# Fitting a nanobody to a Bacillota peptidase domain

How does a binder hold a surface that mixes oily side chains, charges and exposed backbone? Hydrophobic groups favor burial, while polar groups need new partners when they give up water. That is the problem at this site on a peptidase S24/S26A/S26B/S26C domain-containing protein from Bacillota. All structures and outcomes here are model predictions, and experiments might disagree.

Target: MTAIENIIDYEEISQEQARTGEFYGLQIKGDSMEPRITEGDVVIVRKQETVENGEIAVILINGDDATVKKFYKTDAGIKLVSTNPTYDPFFFTPDEVNTLPVSVIGKVVELRAKF

Starting nanobody: QVQLVESGGGLVQAGDSLRLACAASGITSLLQAMGWFRQAPGKEREYIARISIQSGRTYYADSVKGRYTISRDNAKNTAYLQMNSLKPEDTANYYCAASIPGDAGPKERFWSYWGQGTQVTVSS

Numbering runs sequentially along each chain rather than by an antibody scheme. Every variant edits the parent, the best nanobody so far.

1. Will aspartate in place of Ser52, which grazes target Asp88 from CDR2, let the binder engage more strongly? Yes, the prediction is stronger binding, and this becomes the parent. Asp52 sits near Asp88, a like charge, so its own contact doesn't explain the gain. Shifts elsewhere may: binder Gln32 now hydrogen-bonds to the Asp88 backbone, and binder Asp103 is no longer close to target Asp31.

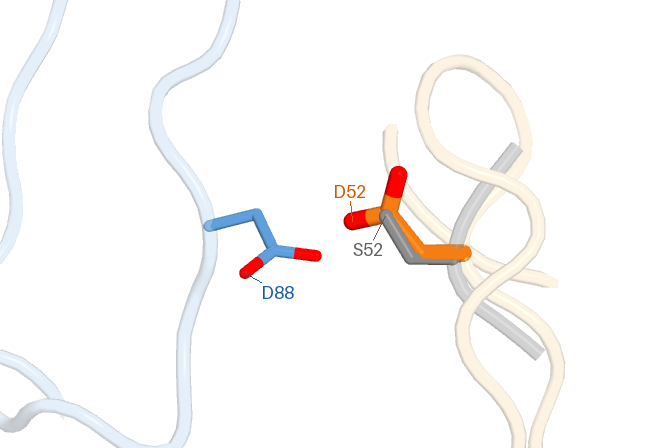
Aspartate in place of Ser52 near Asp88, with the old side chain gray, the new one orange and target residues blue. Dashes in these pictures mark polar contacts in a single prediction; the text counts only contacts that most of the models share.

2. In CDR1, Leu30 rests against target Ile61 and Asn62. Is a variant with glycine there predicted to be the better binder? No, it is predicted worse. Glycine only brushes target Ile61, Phe90 and Phe92, probably lacking the side chain to cover this hydrophobic edge.

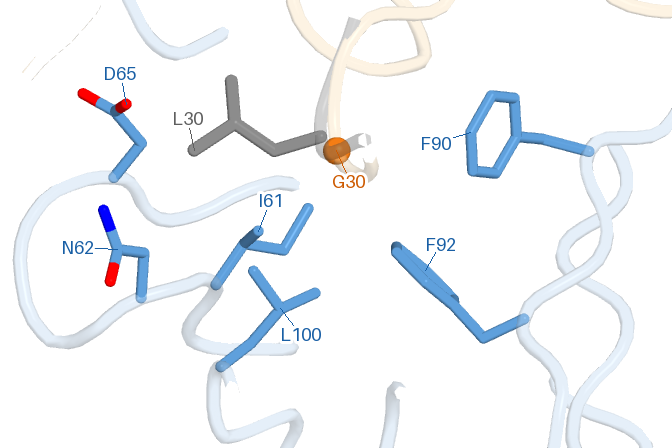
Glycine in place of Leu30, with target Ile61, Asn62, Phe90 and Phe92.

3. Gln54 lies against target Phe90 and hydrogen-bonds to the Phe91 backbone. If built, would a variant with isoleucine there beat the parent? Probably not; it is expected to fall far short. No reliable binding arrangement emerges. Isoleucine's side chain cannot hydrogen-bond, which may matter despite the aromatic surroundings.

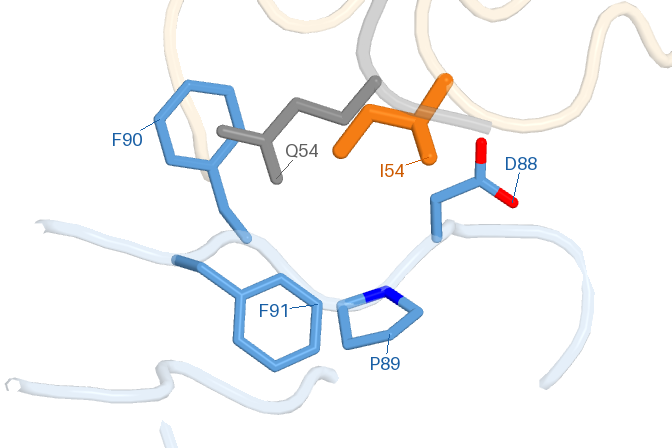
Isoleucine in place of Gln54, with target Phe90 and Phe91.

4. In CDR3, Pro101 contacts target Ile61, Leu80 and Phe90, and its backbone bonds to Thr67. The backbone of binder Gly102 bonds to target Ser32. Will isoleucine in place of Pro101 and aspartate in place of Gly102 strengthen engagement? No, predicted binding is far weaker, with no dependable placement. Either edit could distort the loop.

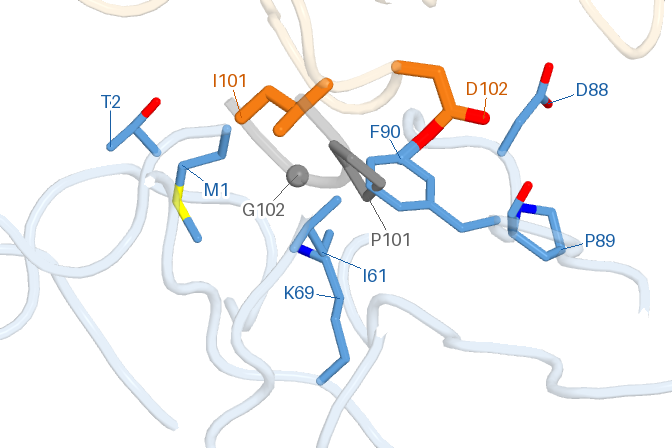
Isoleucine in place of Pro101 and aspartate in place of Gly102, with target Ile61, Lys69 and Phe90.

5. Is tryptophan in place of Phe110, which covers target Gly30 and Asp31, predicted to make a better binder? Yes, predicted better, and the edit is carried forward. Tryptophan keeps both contacts and also reaches and hydrogen-bonds to target Glu39. Its broader ring and NH donor plausibly suit this acidic patch.

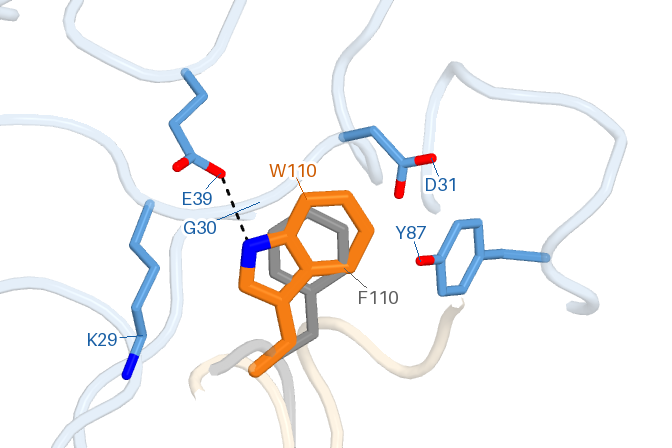
Tryptophan in place of Phe110, with target Gly30, Asp31 and Glu39.

6. Would threonine in place of Trp110, which spans target Gly30, Asp31 and Glu39, beat the parent if made? Probably not; it is predicted to fall short. Threonine merely skims Gly30. It can donate a hydrogen bond too, but seems too short to reach Glu39 or cover the patch.

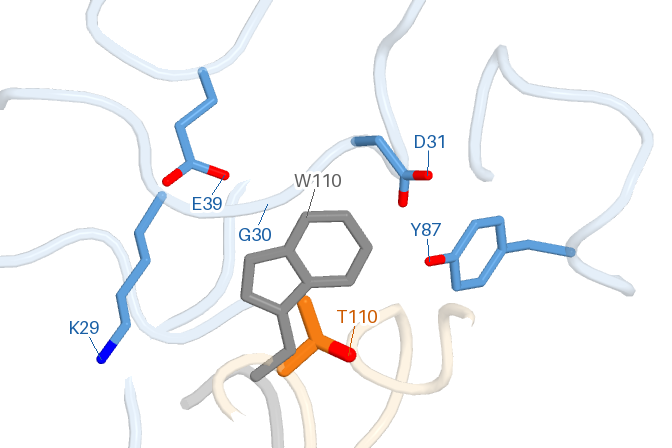
Threonine in place of Trp110, with target Gly30, Asp31 and Glu39.

7. Will valine in place of Gly105, which lightly touches target Tyr87, tighten the binder's hold? No, the computed hold is far weaker, and the complex has no trustworthy arrangement. The loop may need glycine's small size or its unusual backbone angles.

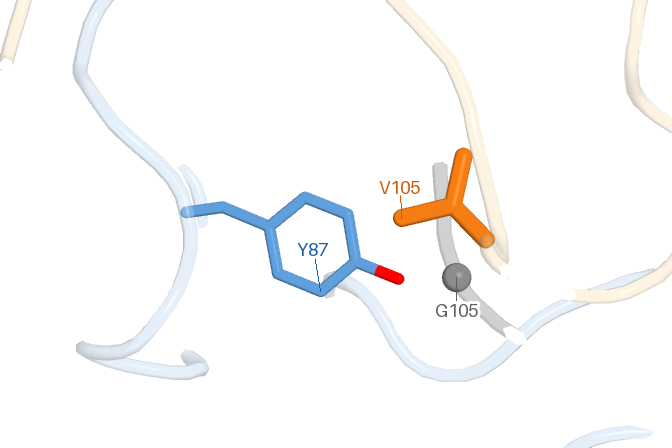
Valine in place of Gly105, beside target Tyr87.

8. Arg57 forms a salt bridge with target Asp88 and bonds to the backbone of Pro85 and Thr86. Binder Tyr59 also leans on Thr86 and bonds to its backbone. Are tyrosine in place of Arg57 and phenylalanine in place of Tyr59 predicted to bind better? No, predicted worse. The new tyrosine only grazes Thr86 and Asp88, and the phenylalanine makes no lasting contact. The combined loss may be responsible, but neither edit is isolated.

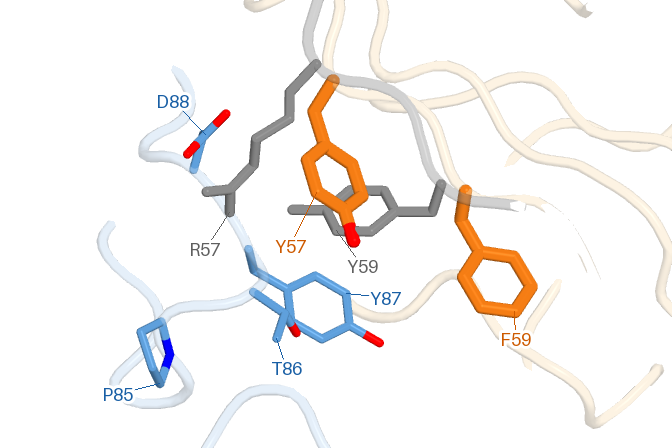
Tyrosine in place of Arg57 and phenylalanine in place of Tyr59, with target Pro85, Thr86 and Asp88.

9. Pro101 now nestles against target Ile61, Phe90 and Phe92, its backbone bonded to Thr67. Would a variant with valine there outdo the parent? Probably not; it is expected to bind less well. Valine keeps all but the Phe92 contact, while CDR1 contacts rearrange. Proline's ring likely offers a shape and rigidity that hydrophobicity alone cannot supply.

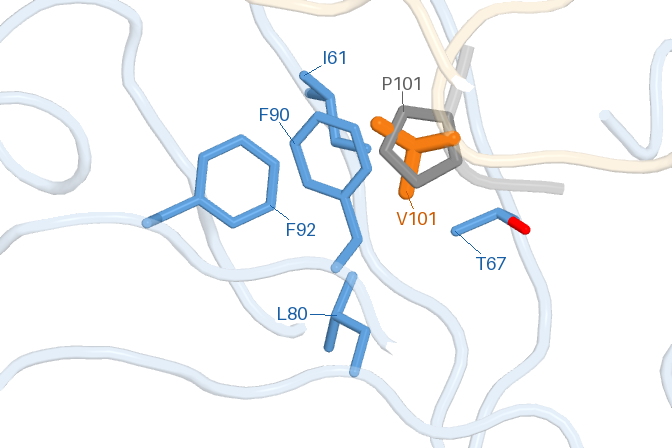
Valine in place of Pro101, with target Ile61, Thr67, Phe90 and Phe92.

10. Will tryptophan in place of Leu31, which just brushes target Phe90, improve engagement? No, predicted binding is much weaker. Tryptophan gets no more purchase on Phe90, and binder Gln1 loses its bonds to target Asn62 and Asp64. The bulky ring may disturb the nanobody's own loops.

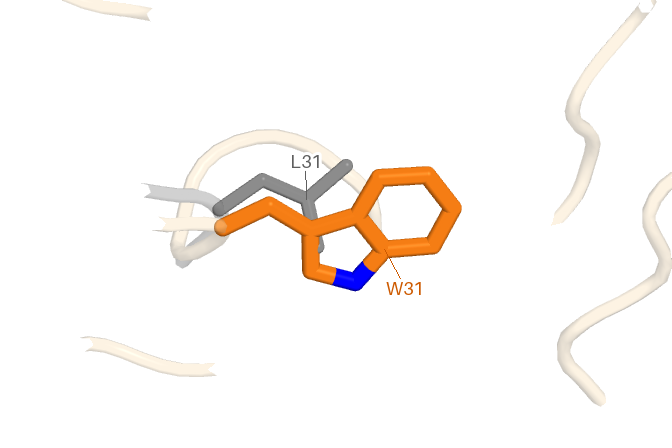
Tryptophan in place of Leu31, with no target residue near enough to draw.

11. The Gly102 backbone bonds to target Lys69, and binder Tyr113 skims target Asp65. Are alanine in place of Gly102 and proline in place of Tyr113 predicted to make a better binder? No, predicted far worse. Alanine loses the bond and only grazes target Thr2 and Tyr87, while proline has no stable contact. Both restrict the backbone, so either might reshape CDR3.

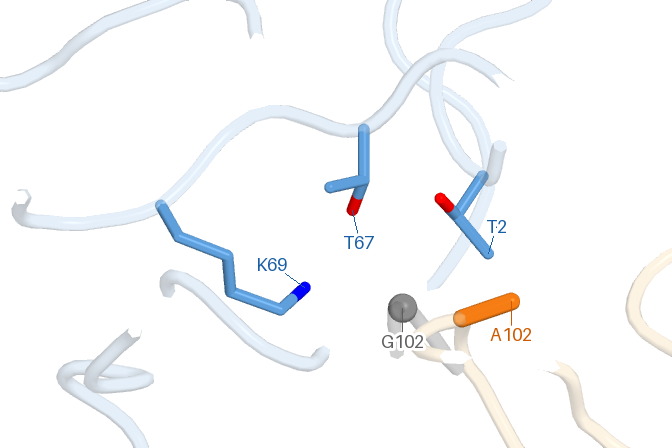
Alanine in place of Gly102, with target Thr2, Thr67 and Lys69.

12. Arg57 holds target Pro85, Thr86 and Asp88. Binder Asp103 touches target Gly30 and hydrogen-bonds to Ser32 and the backbone of Asp31, a like charge. Would histidine in place of Arg57 and tyrosine in place of Asp103 beat the parent? Most likely, yes; the pair is predicted better and becomes the parent. Histidine only brushes Asp88, but tyrosine lies against target Lys29, Gly30 and Thr67 and bonds to the Ala66 backbone. Added packing and less repulsion could explain the gain, though neither edit is tested alone.

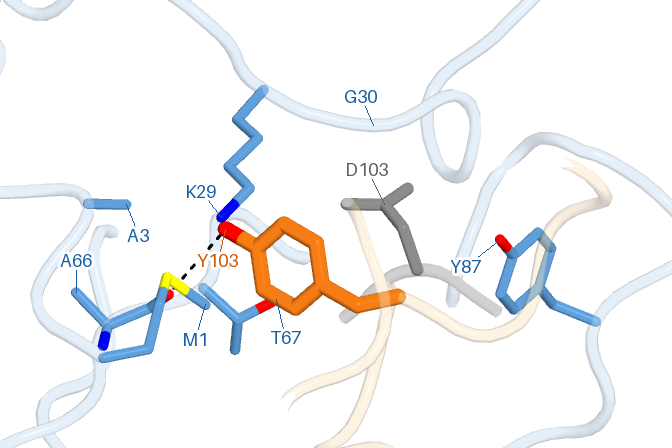
Tyrosine in place of Asp103, with target Lys29, Gly30, Ala66 and Thr67.

13. Ile100 rests on target Asp65, while binder Pro101 contacts target Ile61, Phe90 and Thr67. Will threonine in place of Ile100 and phenylalanine in place of Pro101 strengthen binding? No, it is predicted far weaker, with no credible docking. Losing proline's compact ring may be the cause, but threonine could contribute.

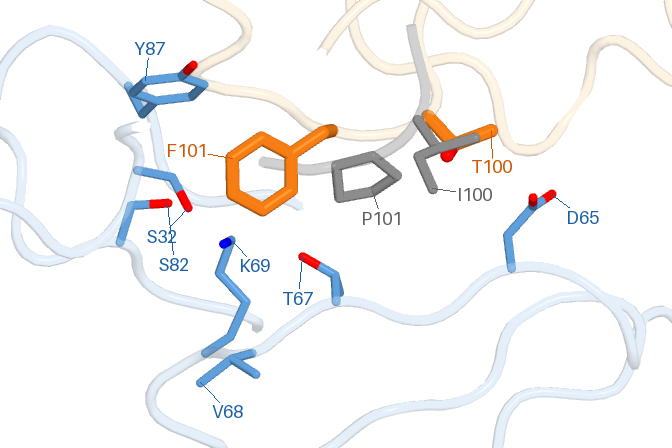
Threonine in place of Ile100 and phenylalanine in place of Pro101, laid onto the parent's pose near target Asp65, Thr67 and Tyr87.

14. Is aspartate in place of Pro101, with its contacts to target Ile61, Phe90 and Thr67, predicted to be better? No, predicted far worse, and the binder's position becomes uncertain. Beyond removing the ring, this edit would presumably push a charge against hydrophobic side chains.

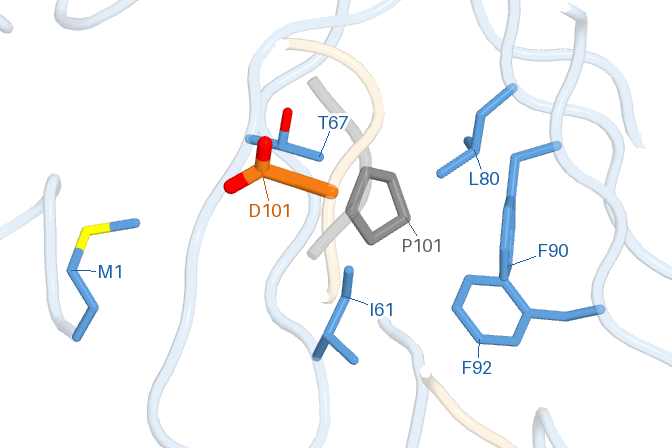
Aspartate in place of Pro101, laid onto the parent's pose near target Ile61, Leu80, Phe90 and Phe92.

15. Tyr59 leans on target Thr86 and bonds to its backbone. If built, would a variant with tryptophan there come out ahead? Probably not; they are predicted about even, so the parent stays. Tryptophan makes no persistent contact, but binder His57 gains packing and a hydrogen bond with target Asp88, which may compensate.

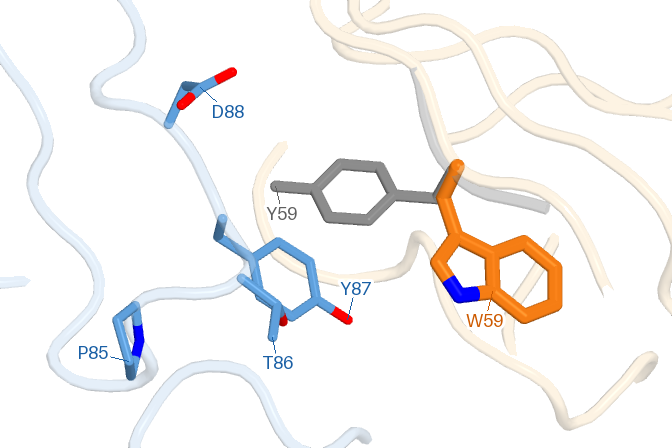
Tryptophan in place of Tyr59, with target Thr86 and Asp88.

16. Will tyrosine in place of Leu31, still only skimming target Phe90, help the binder engage? No, binding is computed to be weaker. Tyrosine skims Phe90 too, so the contacts don't explain the loss. Like tryptophan, it may fit poorly within the nanobody.

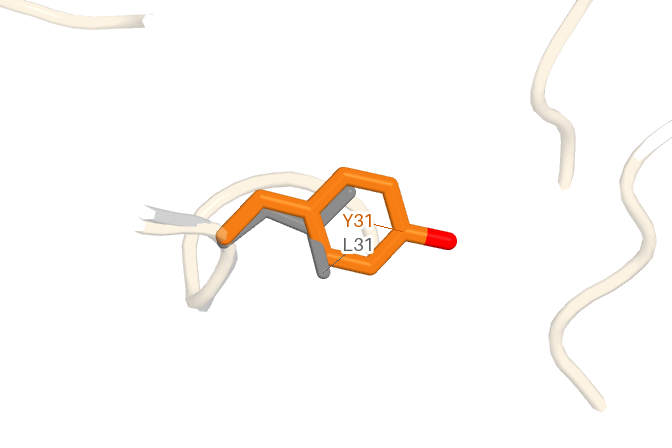
Tyrosine in place of Leu31, with no target residue in drawing range.

17. Arg109 forms a salt bridge with target Glu39, and its backbone bonds to target Lys29. Is the variant with proline there predicted to bind better? No, predicted far worse, without a reliable bound position. Proline has neither a positive charge nor a backbone NH, so it could undo both links.

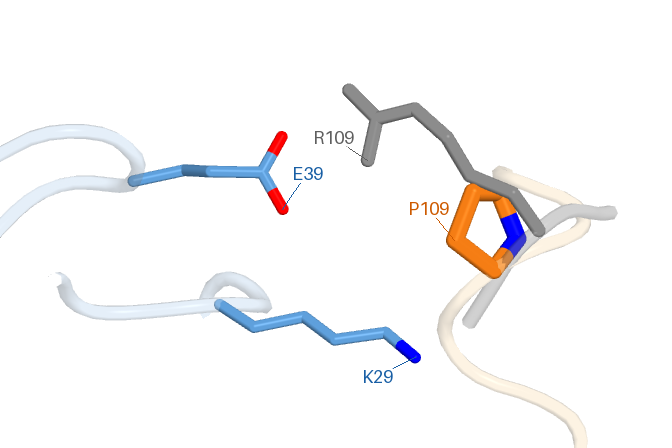
Proline in place of Arg109, laid onto the parent's pose beside target Lys29 and Glu39.

18. The Gly102 backbone now bonds to target Ser32, and binder Ser112 grazes target Met1. Would aspartate in place of Gly102 and alanine in place of Ser112 beat the parent? Probably not; the pair is expected to fall far short. Aspartate gains a hydrogen bond to target Thr67 and a salt bridge with Lys69, and alanine still grazes Met1. However, binder Tyr103 loses its bond to target Ala66. Loop strain may outweigh the new contacts, though the edits cannot be separated.

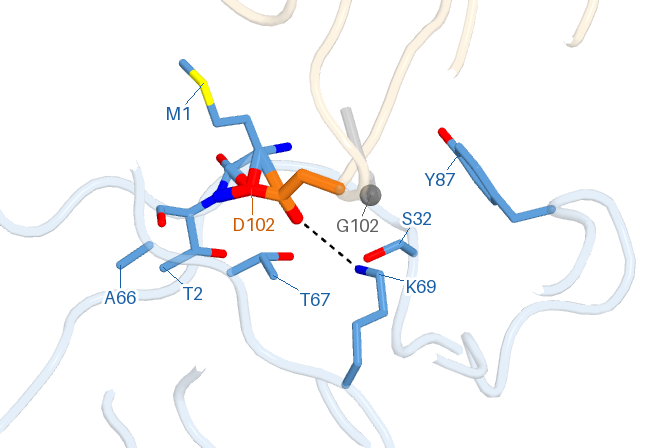
Aspartate in place of Gly102, with target Ser32, Thr67 and Lys69.

The best design is variant 12, which carries Asp52, His57, Tyr103 and Trp110. It is predicted to bind far better than the start, with a confidently modelled interface.

Final nanobody: QVQLVESGGGLVQAGDSLRLACAASGITSLLQAMGWFRQAPGKEREYIARIDIQSGHTYYADSVKGRYTISRDNAKNTAYLQMNSLKPEDTANYYCAASIPGYAGPKERWWSYWGQGTQVTVSS

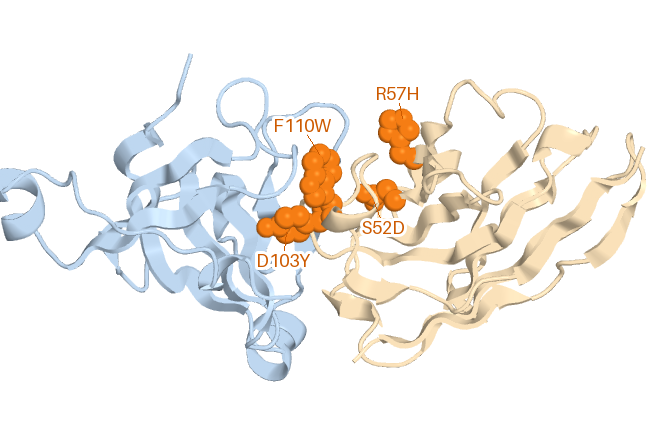
The final complex, with the target pale blue, the binder pale orange and the changed side chains as orange spheres.

So what does this target want? The predictions favor a CDR3 with Pro101 against target Ile61 and Phe90, and Arg109 and Trp110 meeting target Glu39 with a positive charge and a hydrogen-bonding ring. They also favor Tyr103 across target Lys29, Gly30 and Thr67, though that evidence comes paired with His57. Outside CDR3, they favor hydrophobic Leu30, polar Gln54 at the target's Phe91 backbone, and, less explicably, Asp52. The binder's Tyr59 contact and Arg57 salt bridge appear negotiable.

The predictions argue against replacing the binder's Pro101, shrinking Leu30 or Trp110, swapping Leu31 for a large aromatic, or putting proline at 109. Gly105 looks best kept, as does Gly102, although it only ever changes alongside another residue. Throughout, preserving the loop's shape seems to matter at least as much as adding contacts.